Reshaping a minibinder against ribosomal RNA methyltransferase E

Our target is ribosomal RNA small subunit methyltransferase E from a Planctomycetaceae bacterium, possibly just one domain of it.

Target sequence: MHRFYVPQSFDADLIELTGEEAAHMLRVLRLTVGDRVSLFDGFGGEAEAEITGTQKRSARLRIRQVLPQSPSPQPAITLVTAVPKVDRFRWLVEKATELGVQRLIPVRTEHSVVHPGDGKLEKMRAASIAACKQCGRNDLLSIDDLQDWTEVLRRLSTWPKLIAHPDGTPFGDLLPQIRKESKLMIAIGPEGGLSGDEIQLARATGGEIVGLGTSILRVETAAVSMVGAIRLSAFAGSPL

We start from this 72-residue minibinder: MKKLTKEEIKELEDALEQFGNPPLAYEIFKKPGENYTEEDLKEIAEIAYNLGYLDEEHLEYFLKLIEKKFSQ

In silico complex, binder last:
Amino acid sequence: MHRFYVPQSFDADLIELTGEEAAHMLRVLRLTVGDRVSLFDGFGGEAEAEITGTQKRSARLRIRQVLPQSPSPQPAITLVTAVPKVDRFRWLVEKATELGVQRLIPVRTEHSVVHPGDGKLEKMRAASIAACKQCGRNDLLSIDDLQDWTEVLRRLSTWPKLIAHPDGTPFGDLLPQIRKESKLMIAIGPEGGLSGDEIQLARATGGEIVGLGTSILRVETAAVSMVGAIRLSAFAGSPL
Amino acid sequence: MKKLTKEEIKELEDALEQFGNPPLAYEIFKKPGENYTEEDLKEIAEIAYNLGYLDEEHLEYFLKLIEKKFSQ
């Protein structure tokens, strides 16, 4: 069943799909009246609908069933990250979406070299919506505007934090504690490393400096590895 | 009007898969033997770009690949 993003309540019986979502439905997928589709609102809501009318650039949908609200995975993860080099940022956004990251905050650091503007960030938000359609996720990855490392760490000073760094506590030793948290910041510096002042601020705001092994990891590798380990360590068969 | 061969359709599918979009490739080309026009495929590529399935570099490459297949 094809999935469409509709950022509205599914309380009404009828939904009008317009714009690029309708173009995807009608031009790319070539769906017609009578076809069944899935809708998600970007906040964990999902509904099954039927196409009841079409025009060139719009479709009328009738809600057939509203599904239960999707649970958010625990802990709620905010990924604070230097932006990867070249186009690996899109890849990171897609994988963060698949792994259930709630928020991505791209940051400037002293040694960061990639500073995306508003246009690239809007493309990344579109990429996260596309990833939600493909992986079955009903809540969007929130992607912030580019911010300074210092501002983010101070604003979120009460959050439990893990900061990737070569000399840190082995990440695996921290997994049992991490799984008990309701919310968590994962902070990733650029390949050139965080400055001493940036690390000192992370410690001063309650951050745990964690090591990810002996190899130098790209930004996106470190991020996906940490998030993936946390999510997989909590994933268990029945009974838990 | 040229009808793409199975091999030409597979090259277009393979490009989308190389871009990291196997589901999009299957959605577009799920009916073997369906007749695609150059204009339709270009429009579909632009829609996919606007929806975040493709970046600018991948869109440019895919549009050129479409043109090449229809110019042969």

The site is largely helical and rich in positive charge. One stretch of the target presents E20, A23, H24, R27 and V28, with R30 in a loop just beyond, while R90, K123, A130 and Q134 supply further surface. Every structure and every shift in binding we discuss is computed, and none has been checked by measurement. We compare each design with the reference, the best so far, which is initially the starting binder.

Design 1. We begin with I47→P/G52→M/Y53→F. Binder I47 rests against target A23, H24, R27 and V28. Binder G52 and Y53 both make backbone hydrogen bonds to target R90, and the tyrosine also lies against target H24, A130 and Q134. The design comes out far behind in the prediction, with no reliable placement on the target. Proline probably disrupts the binder's third helix, though any of these mutations could contribute.

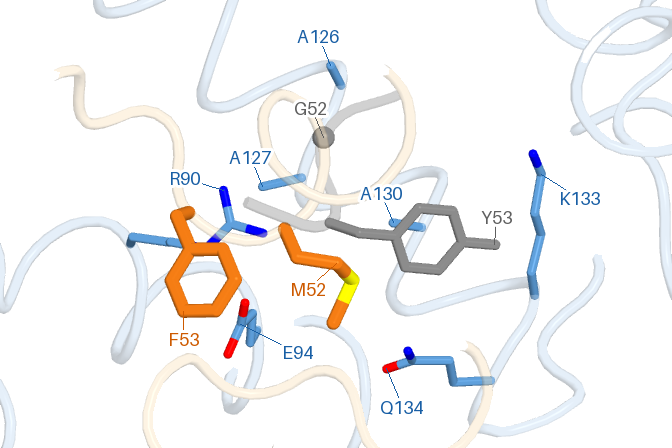
Y53→F and G52→M overlaid on the reference pose near target R90, A130 and Q134, with old side chains gray, new ones orange and target residues blue. Throughout, dashed lines are the polar contacts of just the one model drawn; the discussion ignores those that don't recur across predictions.

Design 2. Next is N21→Q/D40→Q/L51→A. Binder N21 hydrogen-bonds to target Q134, D40 forms a salt bridge with target R27, and L51 leans on target E20 and H24. Predicted binding is much weaker, and the model cannot settle on a complex. Removing a charge and shrinking a hydrophobic side chain are both plausible costs, which we cannot separate.

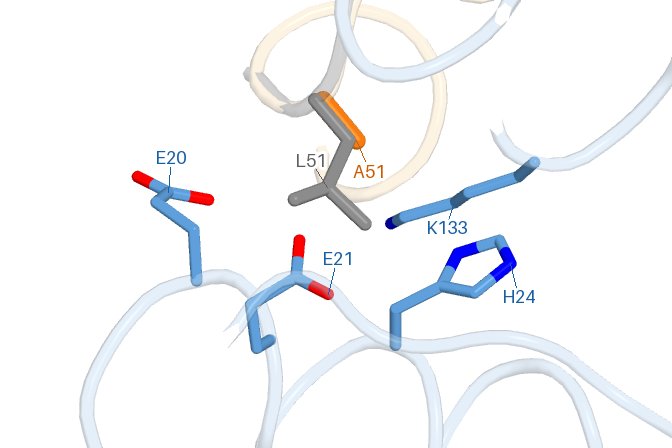
L51→A beside target E20, E21, H24 and K133.

Design 3. Now take P23→R/I28→V/E57→D. Binder P23 grazes target Q134, I28 grazes target V28, and E57 sits near the similarly charged target D87. Predicted affinity is essentially unchanged, so the reference stays. The new arginine still only brushes Q134, the valine gains a backbone hydrogen bond to target R30, and the aspartate has no persistent contact. These effects may be small or may cancel.

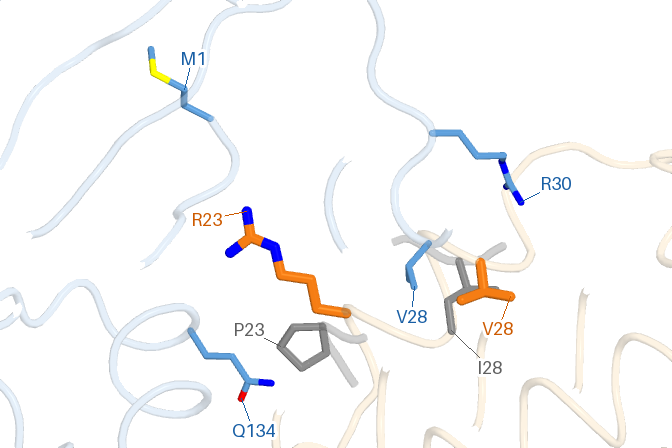
I28→V and P23→R with target V28, R30 and Q134.

Design 4. G33→I changes a binder loop glycine that has no lasting contact with the target. The result is greatly inferior by the score, and no dependable binding arrangement emerges. Contacts do not explain this. Glycine permits backbone angles that isoleucine resists, so the loop's shape may be involved.

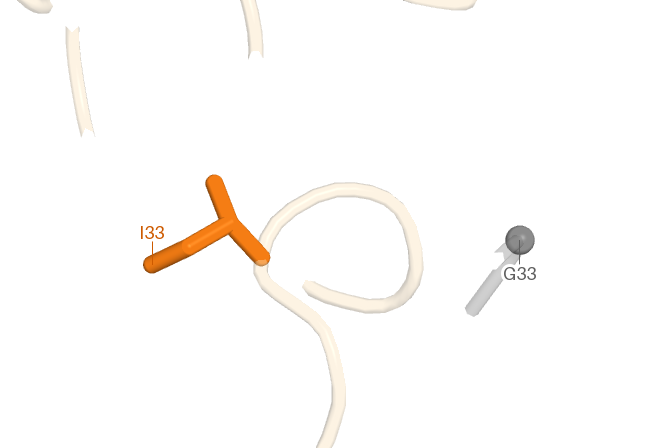
G33→I overlaid on the reference pose, with no target residue near enough to show.

Design 5. L24→I alters a residue in the binder's second helix that makes no regular target contact. Predicted affinity decreases. The isoleucine makes none either, but binder N21 loses its hydrogen bond to target Q134, while binder K31 gains one to the backbone of target R30. Branching closer to the backbone may shift the helix and its neighbors.

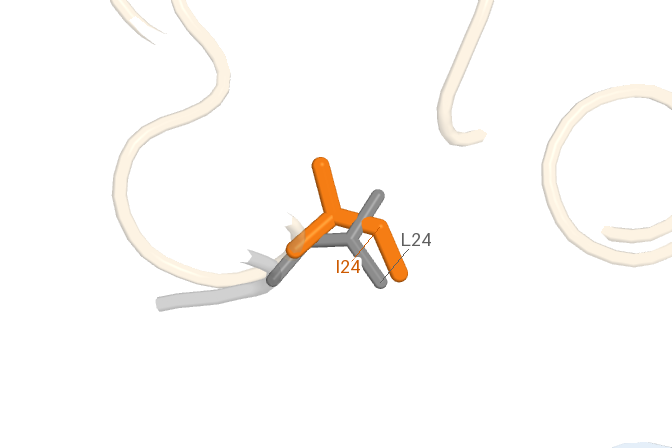
L24→I, with no target residue within drawing range.

Design 6. G52→K replaces the binder glycine whose backbone bonds to target R90. This design falls far behind in the prediction and finds no convincing pose. Both lysine here and methionine in design 1 put a long side chain just after the third helix, where glycine may be needed for the turn. Lysine could also be repelled by target R90 and K123.

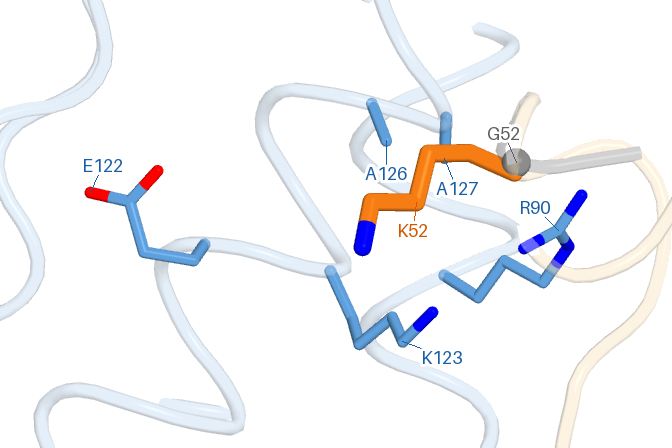
G52→K overlaid on the reference pose near target R90, E122, K123, A126 and A127.

Design 7. With N21→K/P23→E/E57→G we revisit the binder's hydrogen bond and glancing contact with target Q134, and its acid near target D87. The prediction is about level, and we keep the reference. The lysine forms a salt bridge with target E94, the new glutamate skims Q134, and the glycine has no stable contact. Binder Y53 stops packing against Q134, so gains and losses may balance.

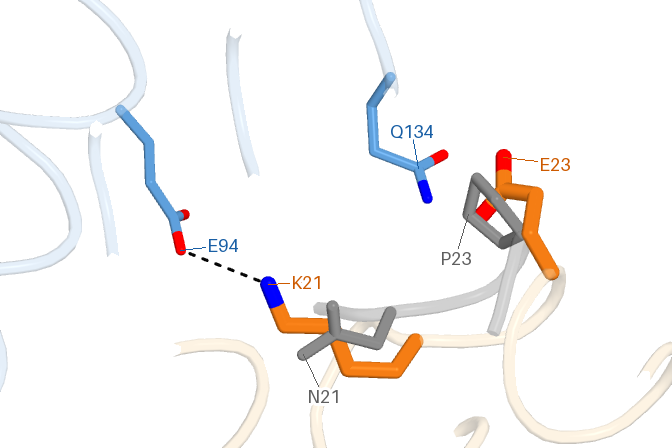
N21→K and P23→E beside target E94 and Q134.

Design 8. A48→L enlarges an alanine in the binder's third helix that has no consistent target contact. Predicted binding is stronger, and this becomes the reference. The leucine lightly touches target H24 and V28. Binder I28 now packs against target V28, although binder E27 comes away from target L29. The added hydrophobic bulk probably fills out the surface around that valine.

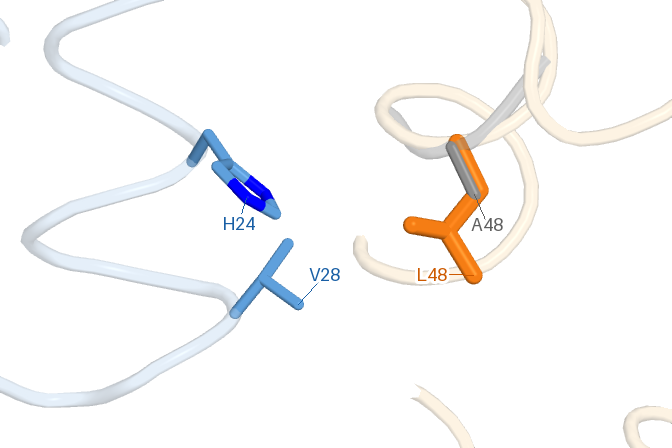
A48→L facing target H24 and V28.

Design 9. D55→S changes a binder loop aspartate that just brushes target R90. Predicted affinity increases, so we carry the serine forward with L48. It too only brushes R90, while binder L24 now rests on target H24. An acid near an arginine might look useful, but this one forms no salt bridge. The direct contacts leave the gain unexplained, and a subtle repositioning is possible.

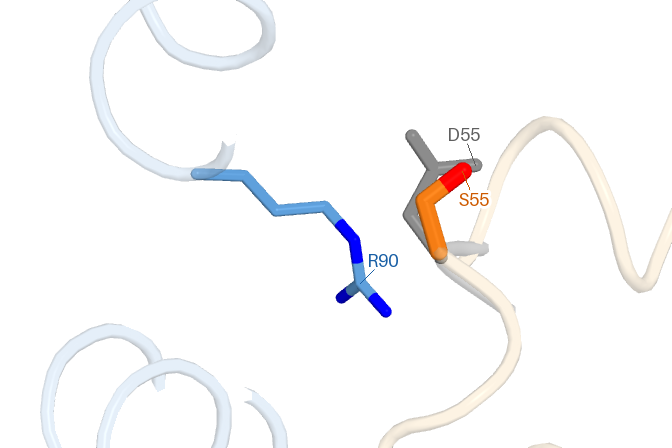
D55→S next to target R90.

Design 10. D40→E lengthens the binder acid paired with target R27. By the score it is roughly equal, and the reference stands. The glutamate pairs with target R30 instead, and binder Y36 also settles against R30. With both arginines within reach, one salt bridge seems to substitute for the other.

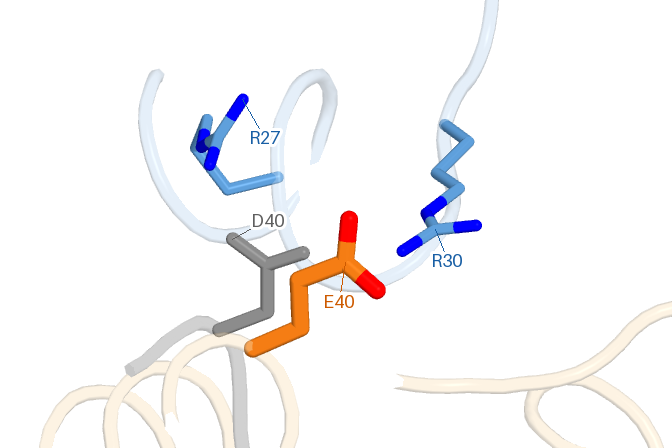
D40→E with target R27 and R30.

Design 11. We test G33→I on the binder that carries L48 and S55, where the glycine still has no firm target contact. It comes out behind in the prediction. The isoleucine grazes target R30, and binder K31 and P32 make new hydrogen bonds around target L29 and R30. However, binder E34 loses its salt bridge to R30, binder L24 leaves target H24, and binder Y53 leaves target Q134. The loop appears to rearrange at the expense of existing contacts.

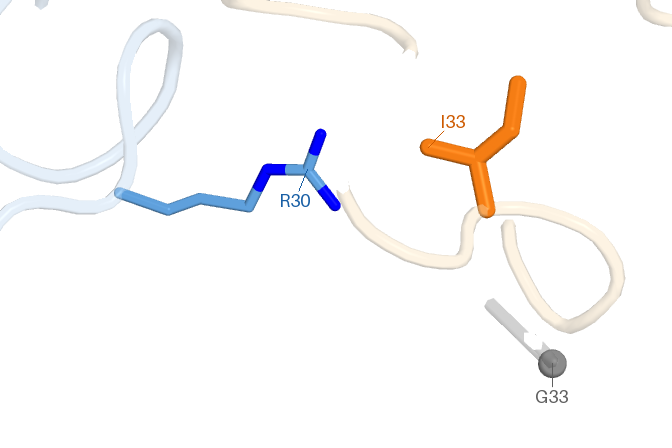
G33→I near target R30, with the old binder overlaid on the new pose.

Design 12. Consider N21→L/P23→K/L54→F. Binder N21 hydrogen-bonds to target Q134, P23 has no sustained contact, and L54 just reaches target R90. The design is superior by the score, and all three mutations enter the reference. The leucine merely skims Q134, the lysine stays clear of the target, and the phenylalanine only grazes R90. Binder L24 also loses its packing on target H24. These contacts do not account for the gain, and we cannot credit any single mutation.

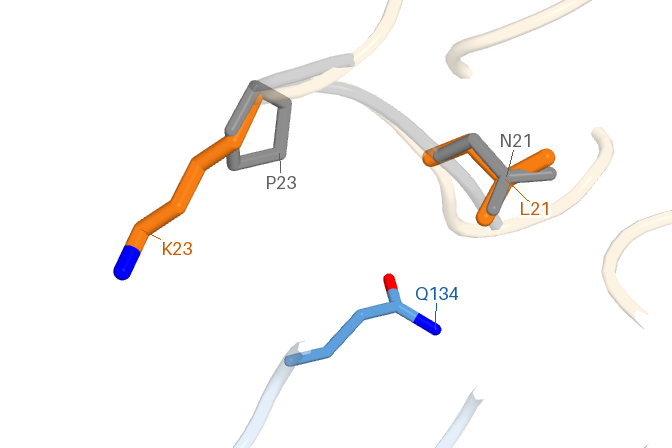
N21→L and P23→K near target Q134.

Design 13. E43→R reverses the charge of a binder glutamate that bridges target R27 and R57. Predicted affinity decreases sharply, and no trustworthy complex appears. The likely reason is electrostatic: we remove the salt bridges and place a positive charge beside both arginines.

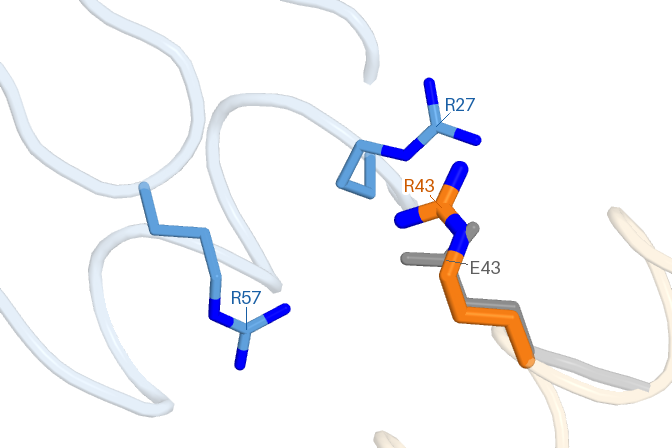
E43→R overlaid on the reference pose beside target R27 and R57.

Design 14. In I28→L/E43→D/I44→S, both binder isoleucines start out against target V28, and E43 pairs with target R27 and R57. Predicted binding is far weaker. The shorter acid keeps only R27, the leucine just skims target V28 and R30, and the serine still meets V28 but offers little hydrophobic surface. Binder L48 moves onto V28, yet binder E34, N50 and Y53 lose links to target R30, E20 and H24, respectively. Shorter reach and poorer packing may both contribute.

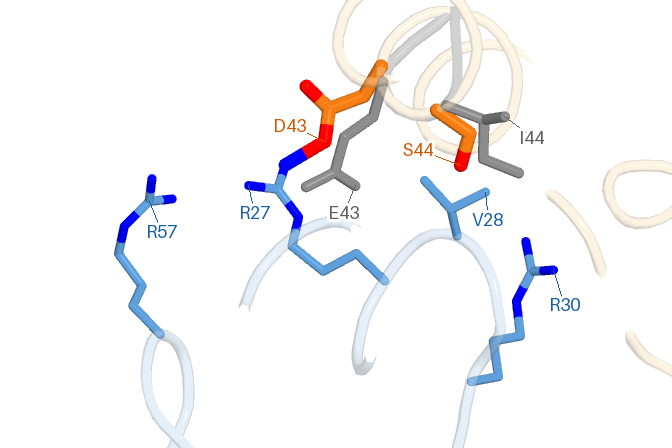
E43→D and I44→S among target R27, V28, R30 and R57.

Design 15. We combine K10→E/G33→I/D40→E. Binder K10 and G33 have no regular target contact, while D40 pairs with target R27. Predicted affinity holds about steady, and the reference is retained. Binder E10 stays off the target, I33 grazes target R30, and E40 only brushes R27. Binder E34 again loses its salt bridge, while binder I28 and K31 gain hydrogen bonds around target L29 and R30. These may compensate, so the cost of I33 seems to depend on context.

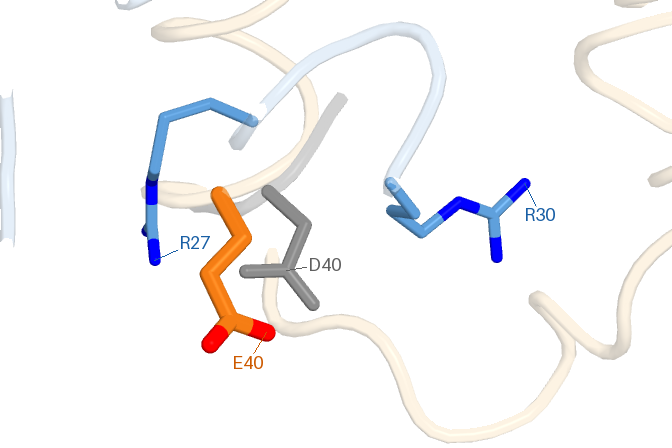
D40→E beside target R27 and R30.

The best overall is design 12, carrying N21→L/P23→K/A48→L/L54→F/D55→S. It comes out far ahead of the starting binder in the prediction, with a confidently modelled interface.

Final sequence: MKKLTKEEIKELEDALEQFGLPKLAYEIFKKPGENYTEEDLKEIAEILYNLGYFSEEHLEYFLKLIEKKFSQ

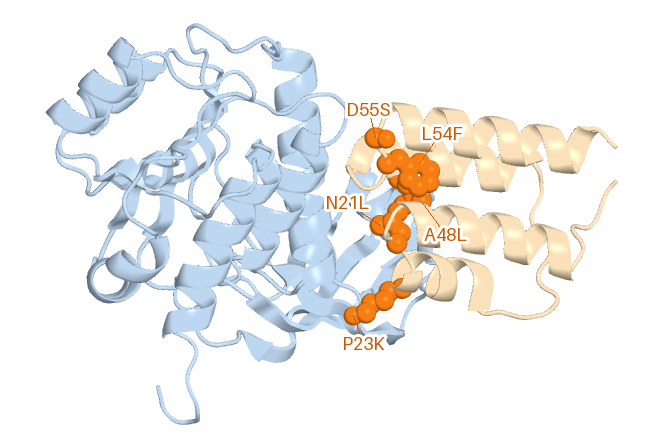
The final complex, with the target pale blue, the binder pale orange and side chains that differ from the start as orange spheres.

So what does this target want? The predictions favor hydrophobic side chains around target H24 and V28, supplied by binder I28, I44, I47 and L51, with leucine preferred over alanine at 48. They favor acids facing the target's arginines: binder E34 for R30, aspartate or glutamate at 40, and glutamate at 43 to reach both R27 and R57. At the turn, they favor binder G52 and Y53, whose backbones hold target R90 while the tyrosine meets target H24, A130 and Q134, with serine nearby at 55.

The predictions argue against a positive charge at binder position 43, a long side chain at 52, isoleucine at 24 and, in most settings tried, isoleucine at 33. Proline at 47 and small residues at 44 or 51 also look risky, though we see them only in combinations. Binder positions 21, 23 and 57 appear to tolerate more variety.